# Fitting a nanobody to a PadR family regulator

How can a binder cover a greasy patch of helix while also satisfying the backbone groups and charged side chains around it? That is the problem posed by this site on a PadR family transcriptional regulator from Bacillota. None of the nanobodies described here has been made or assayed; their structures and binding effects are all computed.

Target: MNAQFKKGALELCVLSQLALRDQYGYELTENISKEMKLAAGTLYLILKRLRDEEYVETYLVEAGEGPARKYYHLTVKGWAYQEQLKKEWFDFTAAVERLIVSKESK

Starting nanobody: QVQLQESGGGLVEAGGSLRLSCLGSGLNSNFYETGWFRQAPGKEREFVASITRDGISINYADSVKGRFTISRDNAKNTVYLQMSSLKPEDTAVYYCAGLTLSNRLVWGQGTQVTVSS

Predicted structure:
Amino acid sequence: MNAQFKKGALELCVLSQLALRDQYGYELTENISKEMKLAAGTLYLILKRLRDEEYVETYLVEAGEGPARKYYHLTVKGWAYQEQLKKEWFDFTAAVERLIVSKESK
Amino acid sequence: QVQLQESGGGLVEAGGSLRLSCLGSGLNSNFYETGWFRQAPGKEREFVASITRDGISINYADSVKGRFTISRDNAKNTVYLQMSSLKPEDTAVYYCAGLTLSNRLVWGQGTQVTVSS
Repeated sequence: MNAQFKKGALELCVLSQLALRDQYGYELTENISKEMKLAAGTLYLILKRLRDEEYVETYLVEAGEGPARKYYHLTVKGWAYQEQLKKEWFDFTAAVERLIVSKESK
Repeated sequence: QVQLQESGGGLVEAGGSLRLSCLGSGLNSNFYETGWFRQAPGKEREFVASITRDGISINYADSVKGRFTISRDNAKNTVYLQMSSLKPEDTAVYYCAGLTLSNRLVWGQGTQVTVSS
């Protein structure tokens, strides 16, 4: 996958996964990796930025005898951002498709 | 069905104040976080403020810090936006949005705020 395409879409993918449910970092990595290769640490840089911008927040869940897991939760600000980015992505990809696969008409 | 309804918009002079209300109604209208957004003509919708149900987490956009205050009354299922020191650039349609316990964002229909110079 082209690195520039992936870089532009990965933040939207993270937001969209959190819109399905709260997830911890390993779970997010697994779910995104099913669809695209994910460089080590890239996810956590995105999550840090999203938290710093208050699009997500975190909480700990005790996991029985294991270490507590840090879950990521999409805030109201984050949900609105995901909705906007998703719309922009579909508008962008539709425009690109018209340009690269369009036929001369009229 | 769950609904949000904004009220309290109107015309106000620069430097004035206005209080917006966001009333939740319907089944599953318990929102664990509610926010205010605004959209001026020809601009993208932008975040203004948010508050969690417990009132502990409150966030403001930099452009409104110190002038706007978000608050909530859980007994009335209402979130308020107190706007003070209003500027013409605050002119916009103001929307509230709420996150339901079923992890869904619900939008109100919006209320117009117009600040005259």

Residues are numbered sequentially along each chain, not by an antibody scheme. The target's V76, W79 and A80 form the nonpolar patch, with E54, K77, E83 and E88 nearby. The nanobody meets it with both its framework and its three binding loops, CDR1 to CDR3. Each mutant is built on and compared with the working design, the best sequence so far.

## G35A

Binder G35, in CDR1, only grazes target V76. What does adding a methyl group do?

Prediction: The mutation is expected to reduce affinity, so glycine stays. The alanine does pack against V76, but there may be too little room to make that contact without strain.

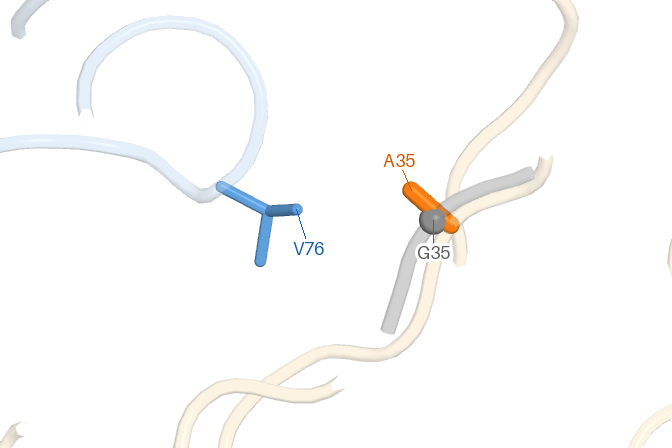
G35A beside target V76, with the old side chain in gray, the new one in orange and the target in blue. These views use one predicted model apiece and draw its polar contacts as dashes; the text counts only contacts that most of the models share.

## G35R

What if the same glycine, at the edge of target V76, becomes a long, charged arginine?

Prediction: Predicted affinity is far lower, and no reliable binding arrangement emerges. Arginine probably cannot fit, or keep its charge hydrated, so close to the nonpolar patch.

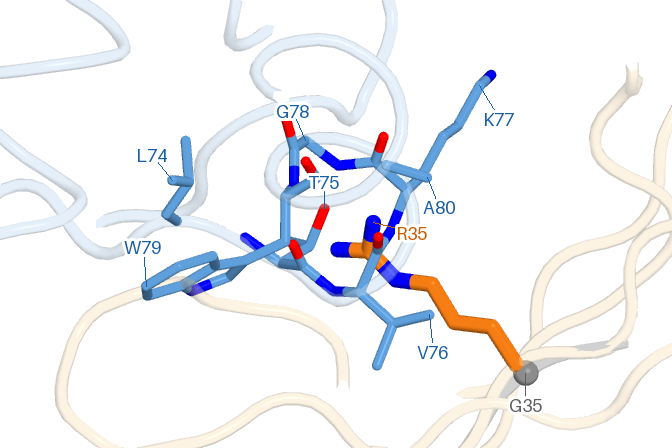
G35R laid onto the earlier design's pose, near target residues L74 to A80.

## Y32L+G35R+N59H

Binder Y32 has no steady partner, G35 brushes target V76, and N59 in CDR2 rests against target E54. How does changing all three turn out?

Prediction: This is a large predicted loss, with the nanobody's placement left uncertain. G35R does similar damage alone and could account for it, so little can be learned about the other two mutations.

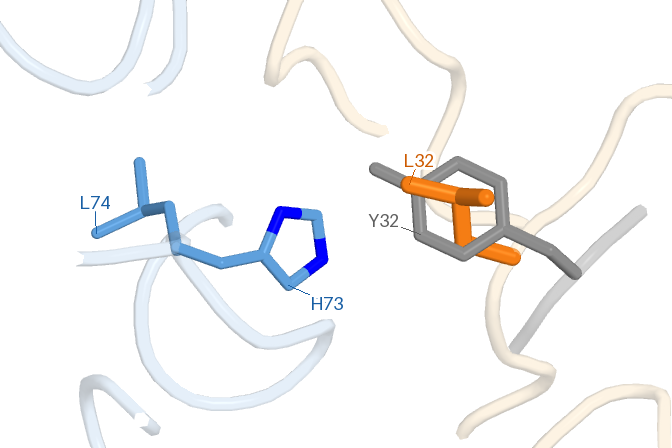
Y32L superimposed on the earlier design's pose, beside target H73 and L74.

## G35Q+L99I+N103L

In the binder's CDR3, L99 and N103 both lie against target W79, and N103 hydrogen-bonds to the backbone of target A19. What happens when they change along with G35, which skims target V76?

Prediction: The combination is predicted to destabilize the complex severely, and its contacts cannot be assigned. Glutamine may crowd position 35, and a leucine side chain cannot form hydrogen bonds, but the effects are not separable.

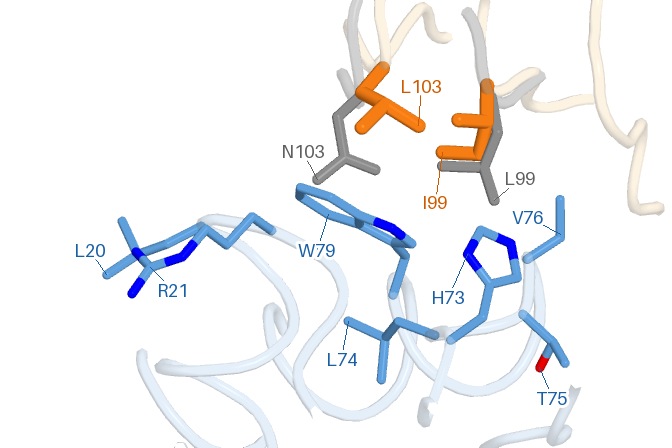
N103L and L99I overlaid on the earlier design's pose, with target L20, R21, H73, V76 and W79.

## E33T

Binder E33, in CDR1, packs against target T75 and V76 and hydrogen-bonds to the V76 backbone. How does threonine compare?

Prediction: The mutant is far inferior by the score and has no convincing pose. Threonine is polar but short and uncharged, so it probably cannot reproduce glutamate's bond to the backbone.

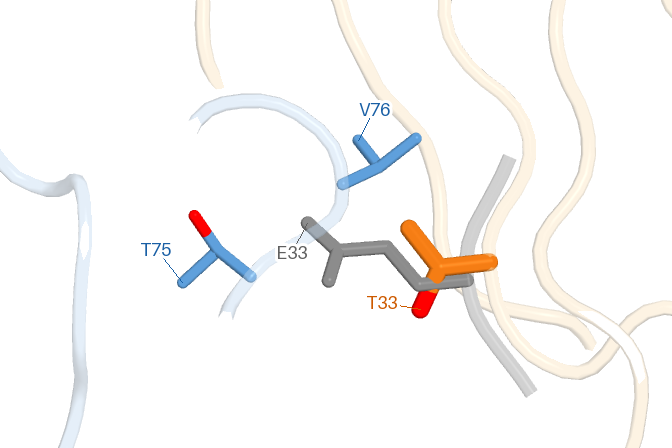
E33T next to target T75 and V76.

## Y32L+E33N+L105I

Binder L105, in CDR3, covers target W79 and A80, while E33 bonds to the target's V76 backbone and Y32 makes no lasting contact. What comes of replacing them together?

Prediction: Affinity is expected to fall sharply, and no clear bound structure results. Losing the glutamate is a plausible cause, given E33T, although isoleucine's branching near the backbone could also disturb packing.

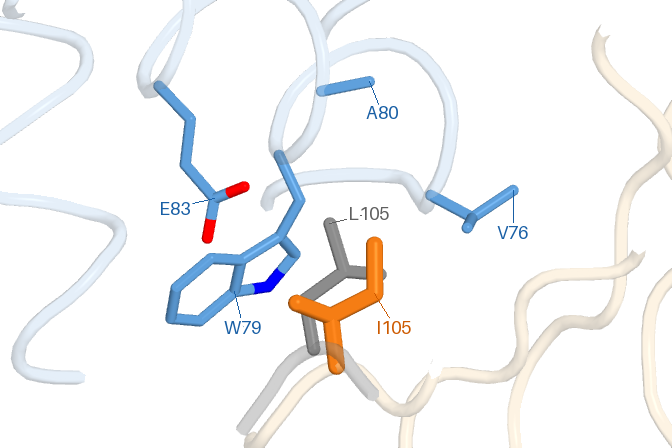
L105I among target V76, W79, A80 and E83.

## L105F

Suppose only binder L105 changes, trading the leucine on target W79 and A80 for an aromatic ring. What follows?

Prediction: The mutation is expected to enhance affinity, and this mutant becomes the working design. F105 keeps both contacts and also reaches target V76 and E83, while binder N103 gains a hydrogen bond to the backbone of target L20. The broad, nonpolar ring likely covers the helix face more completely than leucine does.

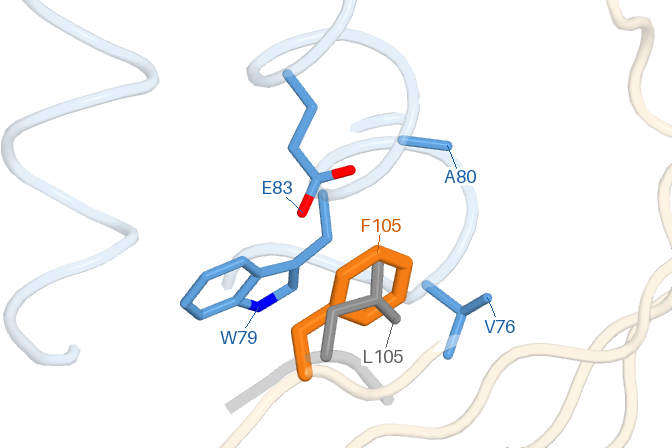
L105F with target V76, W79, A80 and E83.

## T34K+L101F+R104T

Binder T34, in CDR1, has only a glancing contact with target V76, and L101 and R104 in CDR3 have no steady partners. What is the effect of mutating these three?

Prediction: Predicted affinity is higher, and all three mutations join L105F in the working design. K34 still only grazes V76, and F101 and T104 remain without steady contacts. Elsewhere, binder N59 regains the packing against target E54 seen in the starting design. The effect may be indirect, through loop shape, but the contacts neither explain it well nor single out one mutation.

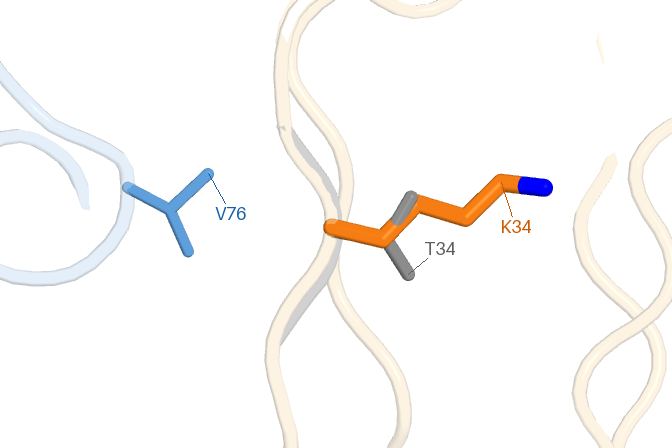
T34K near target V76.

## E33H+N59K+N103Y

Binder E33 bonds to the target backbone at V76, N103 does so at A19 and L20, and N59 leans on target E54. How do histidine, lysine and tyrosine fare at these positions?

Prediction: A large predicted loss follows. H33 touches V76 without the hydrogen bond, and K59 merely brushes target E57. Y103 packs against target L20, R21 and W79 and bonds to D22, but these additions apparently cannot make up for the lost backbone bonds.

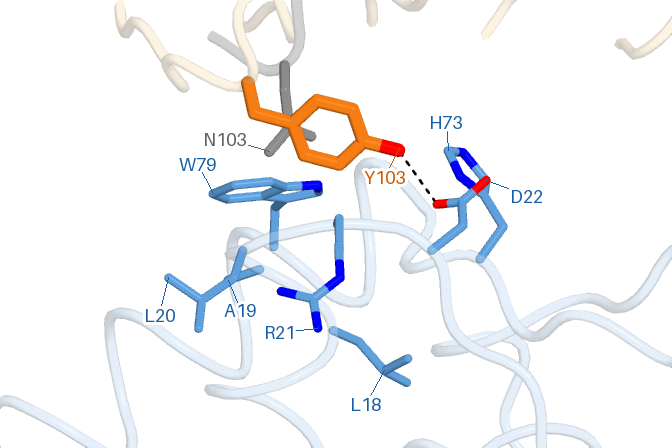
N103Y beside target residues L18 to D22, H73 and W79.

## G98V

Binder G98, in CDR3, sits just within reach of target V76. What does a valine do here?

Prediction: It is predicted to destabilize the complex greatly, leaving no well-defined pose. As at position 35, the absence of a side chain may be what makes room for V76.

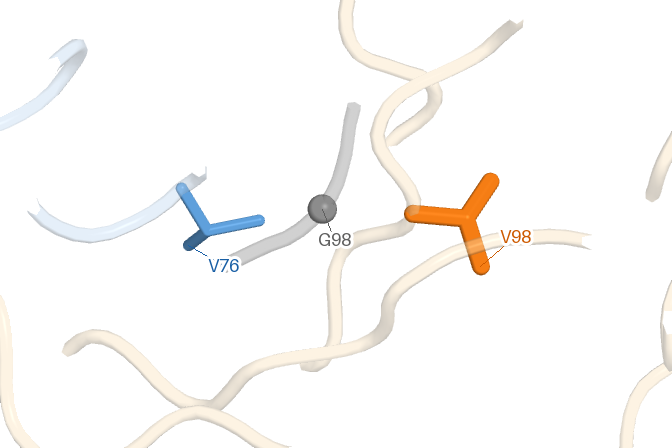
G98V next to target V76.

## G35I+N103F+F105H

Binder G35 borders target V76, N103 holds the target's A19 and L20 backbone, and F105 spans the nonpolar patch. What if the first two become hydrophobic and the third more polar?

Prediction: Predicted affinity drops steeply, and the new contacts are unresolved. Crowding at 35, lost hydrogen bonds at 103 and poorer nonpolar coverage at 105 could each contribute.

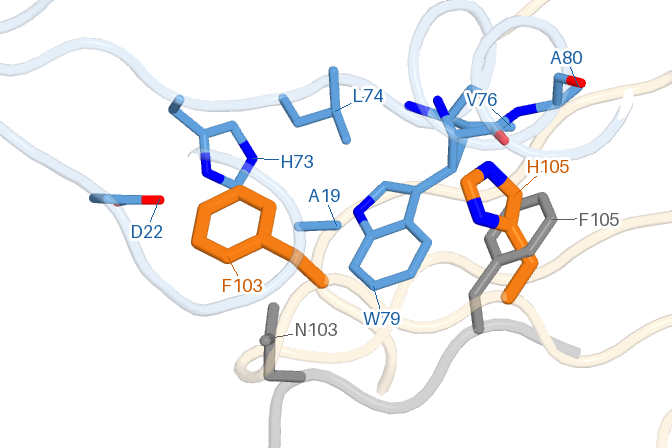
F105H and N103F placed on the earlier design's pose, with target A19, D22, V76, W79 and A80.

## Y32E+K34M+S57T

In the working design, Y32 packs against target H73, while binder K34 and S57 (CDR2) lightly touch target V76 and E57, respectively. Where does this set of changes lead?

Prediction: Predicted affinity is essentially unchanged, and the working design is kept. E32 hydrogen-bonds to H73, perhaps an even trade for the tyrosine's packing. M34 and T57 stay as marginal as the residues they replace.

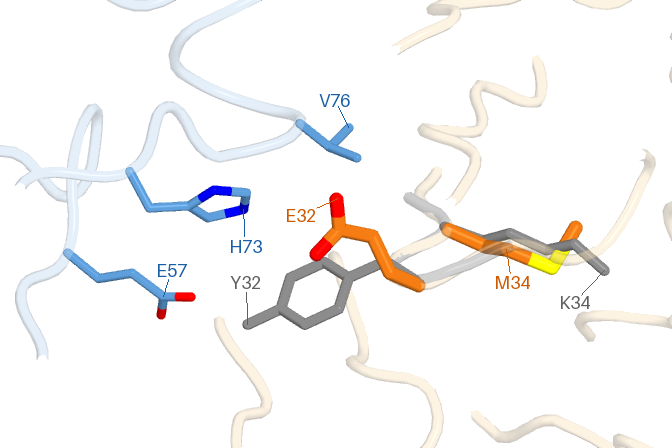
Y32E and K34M with target E57, H73 and V76.

## E33H+N59K+F105W

Binder F105 lies across target V76, W79, A80 and E83. What happens when it grows to tryptophan while binder E33, bonded to target V76, and N59, against target E54, also change?

Prediction: By the score, this mutant is far inferior, and it cannot be placed reliably. E33H+N59K also appears in an earlier large predicted loss, so tryptophan cannot be judged from this result.

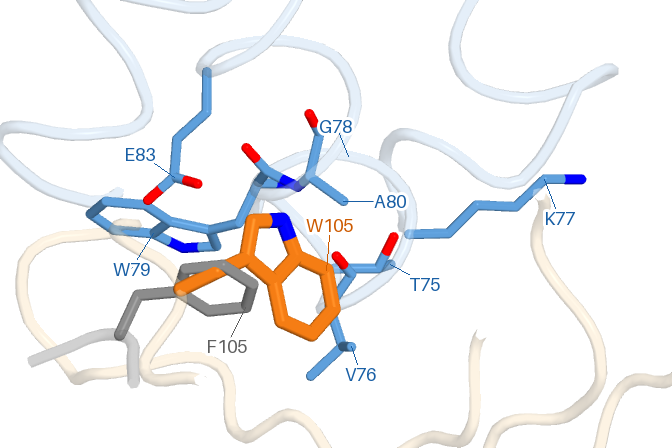
F105W laid over the earlier design's pose, beside target residues T75 to A80 and E83.

## F105Y

What does a single hydroxyl do when added to binder F105, the ring covering target V76, W79, A80 and E83?

Prediction: It is expected to reduce affinity greatly, and no trustworthy pose remains. The hydroxyl may clash or be buried without a partner, which suggests that being aromatic is not enough here.

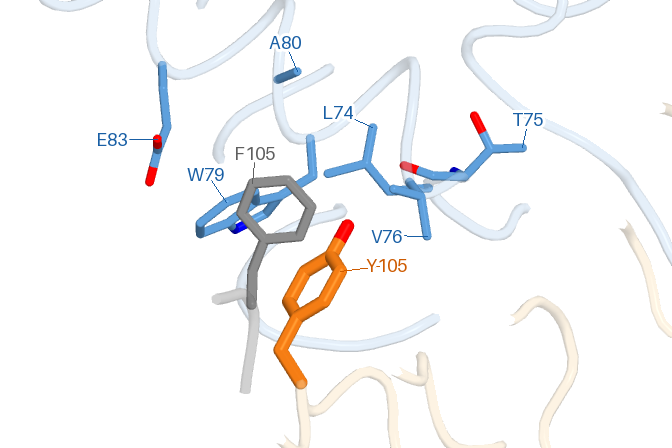
F105Y near target L74, T75, V76, W79, A80 and E83.

## E33F

Binder E33 both packs against target V76 and bonds to its backbone. How does a large hydrophobic residue perform in its place?

Prediction: The predicted loss is large, and the binding geometry is uncertain. Phenylalanine might suit a valine neighbor, but it cannot supply the hydrogen bond that this position seems to need.

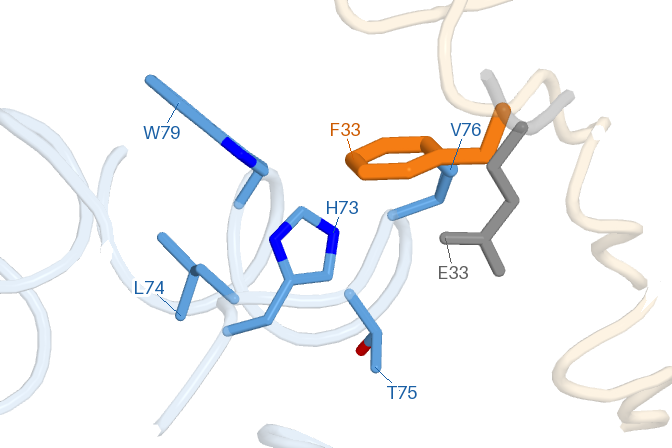
E33F alongside target residues H73 to V76 and W79.

## G98N+N103F+F105Q

In the binder's CDR3, G98 skirts target V76, N103 bonds to the target's A19 and L20 backbone, and F105 lies over target V76, W79, A80 and E83. What results from placing amides at 98 and 105 and an aromatic ring at 103?

Prediction: The mutant is far inferior by the score, and its position on the target is unclear. Asparagine may crowd V76, as valine seems to at position 98, while phenylalanine cannot make the side-chain hydrogen bonds of N103, and glutamine is a polar cover for a nonpolar patch. The share due to each mutation is unknown.

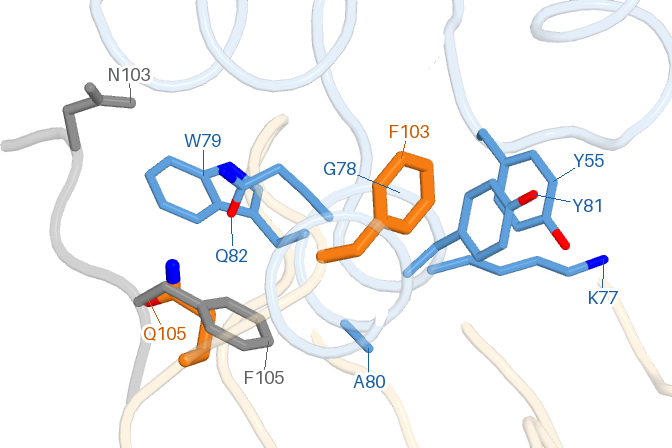
N103F and F105Q set onto the earlier design's pose, with target Y55 and residues K77 to Q82.

## L99R

Binder L99 makes a nonpolar contact with target W79. What if arginine takes over?

Prediction: Predicted affinity is much lower. R99 forms a salt bridge with target D22, hydrogen-bonds to H73 and the L74 backbone, and packs against H73 and W79. However, binder N59 loses target E54, and binder F105 loses target A80. Arginine may shift the nanobody, and stripping water from its charge may cost more than the new bonds return.

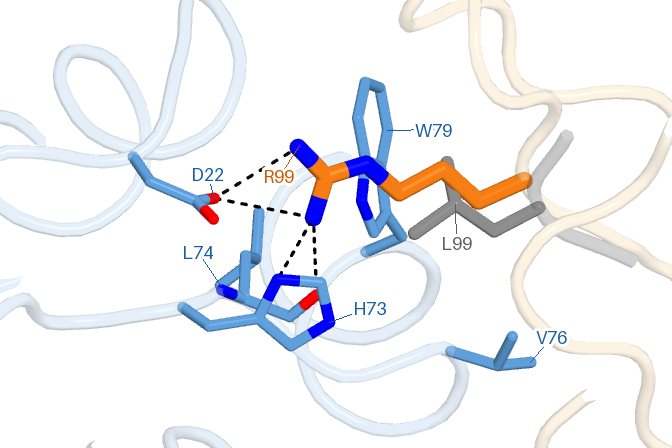
L99R among target D22, H73, L74, V76 and W79.

## E33D

Aspartate keeps the charge of binder E33 but is one carbon shorter. What does that mean for a residue bonded to the target's V76 backbone?

Prediction: The mutation is predicted to destabilize the complex strongly. D33 still packs against V76, but it lacks the hydrogen bond and sits near the like charge of target E57. Together with E33T and E33F, this suggests that both glutamate's reach and its bonding ability matter.

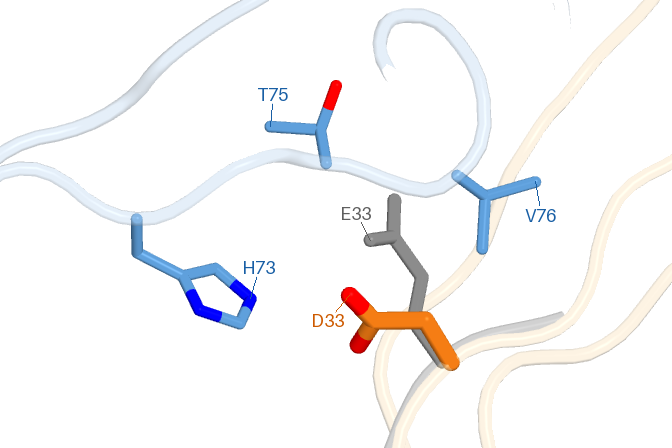
E33D with target H73, T75 and V76.

## Y32P+S102G+N103R

Binder Y32 rests on target H73, S102 in CDR3 has no regular contact, and N103 bonds to the target backbone at A19 and L20. How does this trio of replacements do?

Prediction: It is expected to reduce affinity and is not carried forward. R103 keeps those backbone bonds, adds one to target L18, packs against L20 and R21, and forms a salt bridge with D22. P32 loses H73, and G102 has no steady partner. Proline and glycine may alter the loops enough to outweigh the new contacts, though no mutation is isolated.

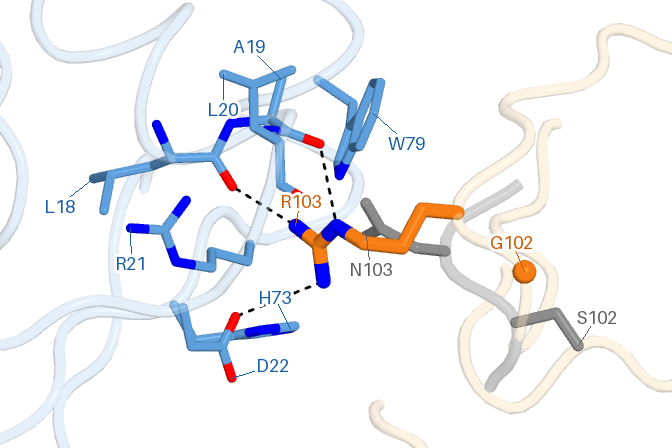
N103R and S102G near target residues L18 to D22, H73 and W79.

## T34K+L101F+R104T+L105F

The best design overall carries these four mutations and is far superior to the start by the score. Its modelled interface is only moderately certain.

Final nanobody: QVQLQESGGGLVEAGGSLRLSCLGSGLNSNFYEKGWFRQAPGKEREFVASITRDGISINYADSVKGRFTISRDNAKNTVYLQMSSLKPEDTAVYYCAGLTFSNTFVWGQGTQVTVSS

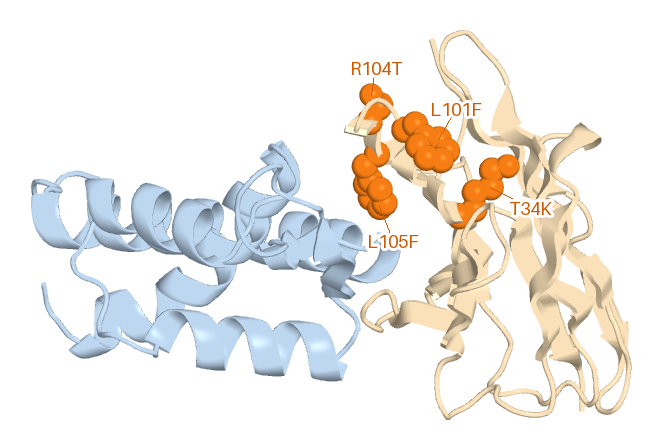
The whole final complex, with the target in pale blue, the binder in pale orange and the side chains changed from the start as orange spheres.

## What does this target want from a binder?

The predictions favor close, nonpolar coverage of target V76, W79 and A80, supplied by binder F37, L99, F105 and W107. Phenylalanine is the best residue tried at 105, and leucine is much preferred to arginine at 99. Binder positions 35 and 98 do best as glycine, probably because V76 needs the space.

Around that core, they favor precisely placed hydrogen bonds: binder E33 to the V76 backbone, N103 to the A19 and L20 backbone, and W107 to target E83. The case for glutamate at 33 is strongest, since N103 changes only in combinations and W107 is never varied. Binder positions 32, 34, 57, 101 and 104 appear to tolerate some substitution.

The changes to avoid, by these predictions, are adding bulk at the two glycines, shortening or replacing E33, putting a hydroxyl on F105 and introducing arginine at 99. Extra contacts, even salt bridges, need not raise predicted affinity when they come with changes to the existing fit.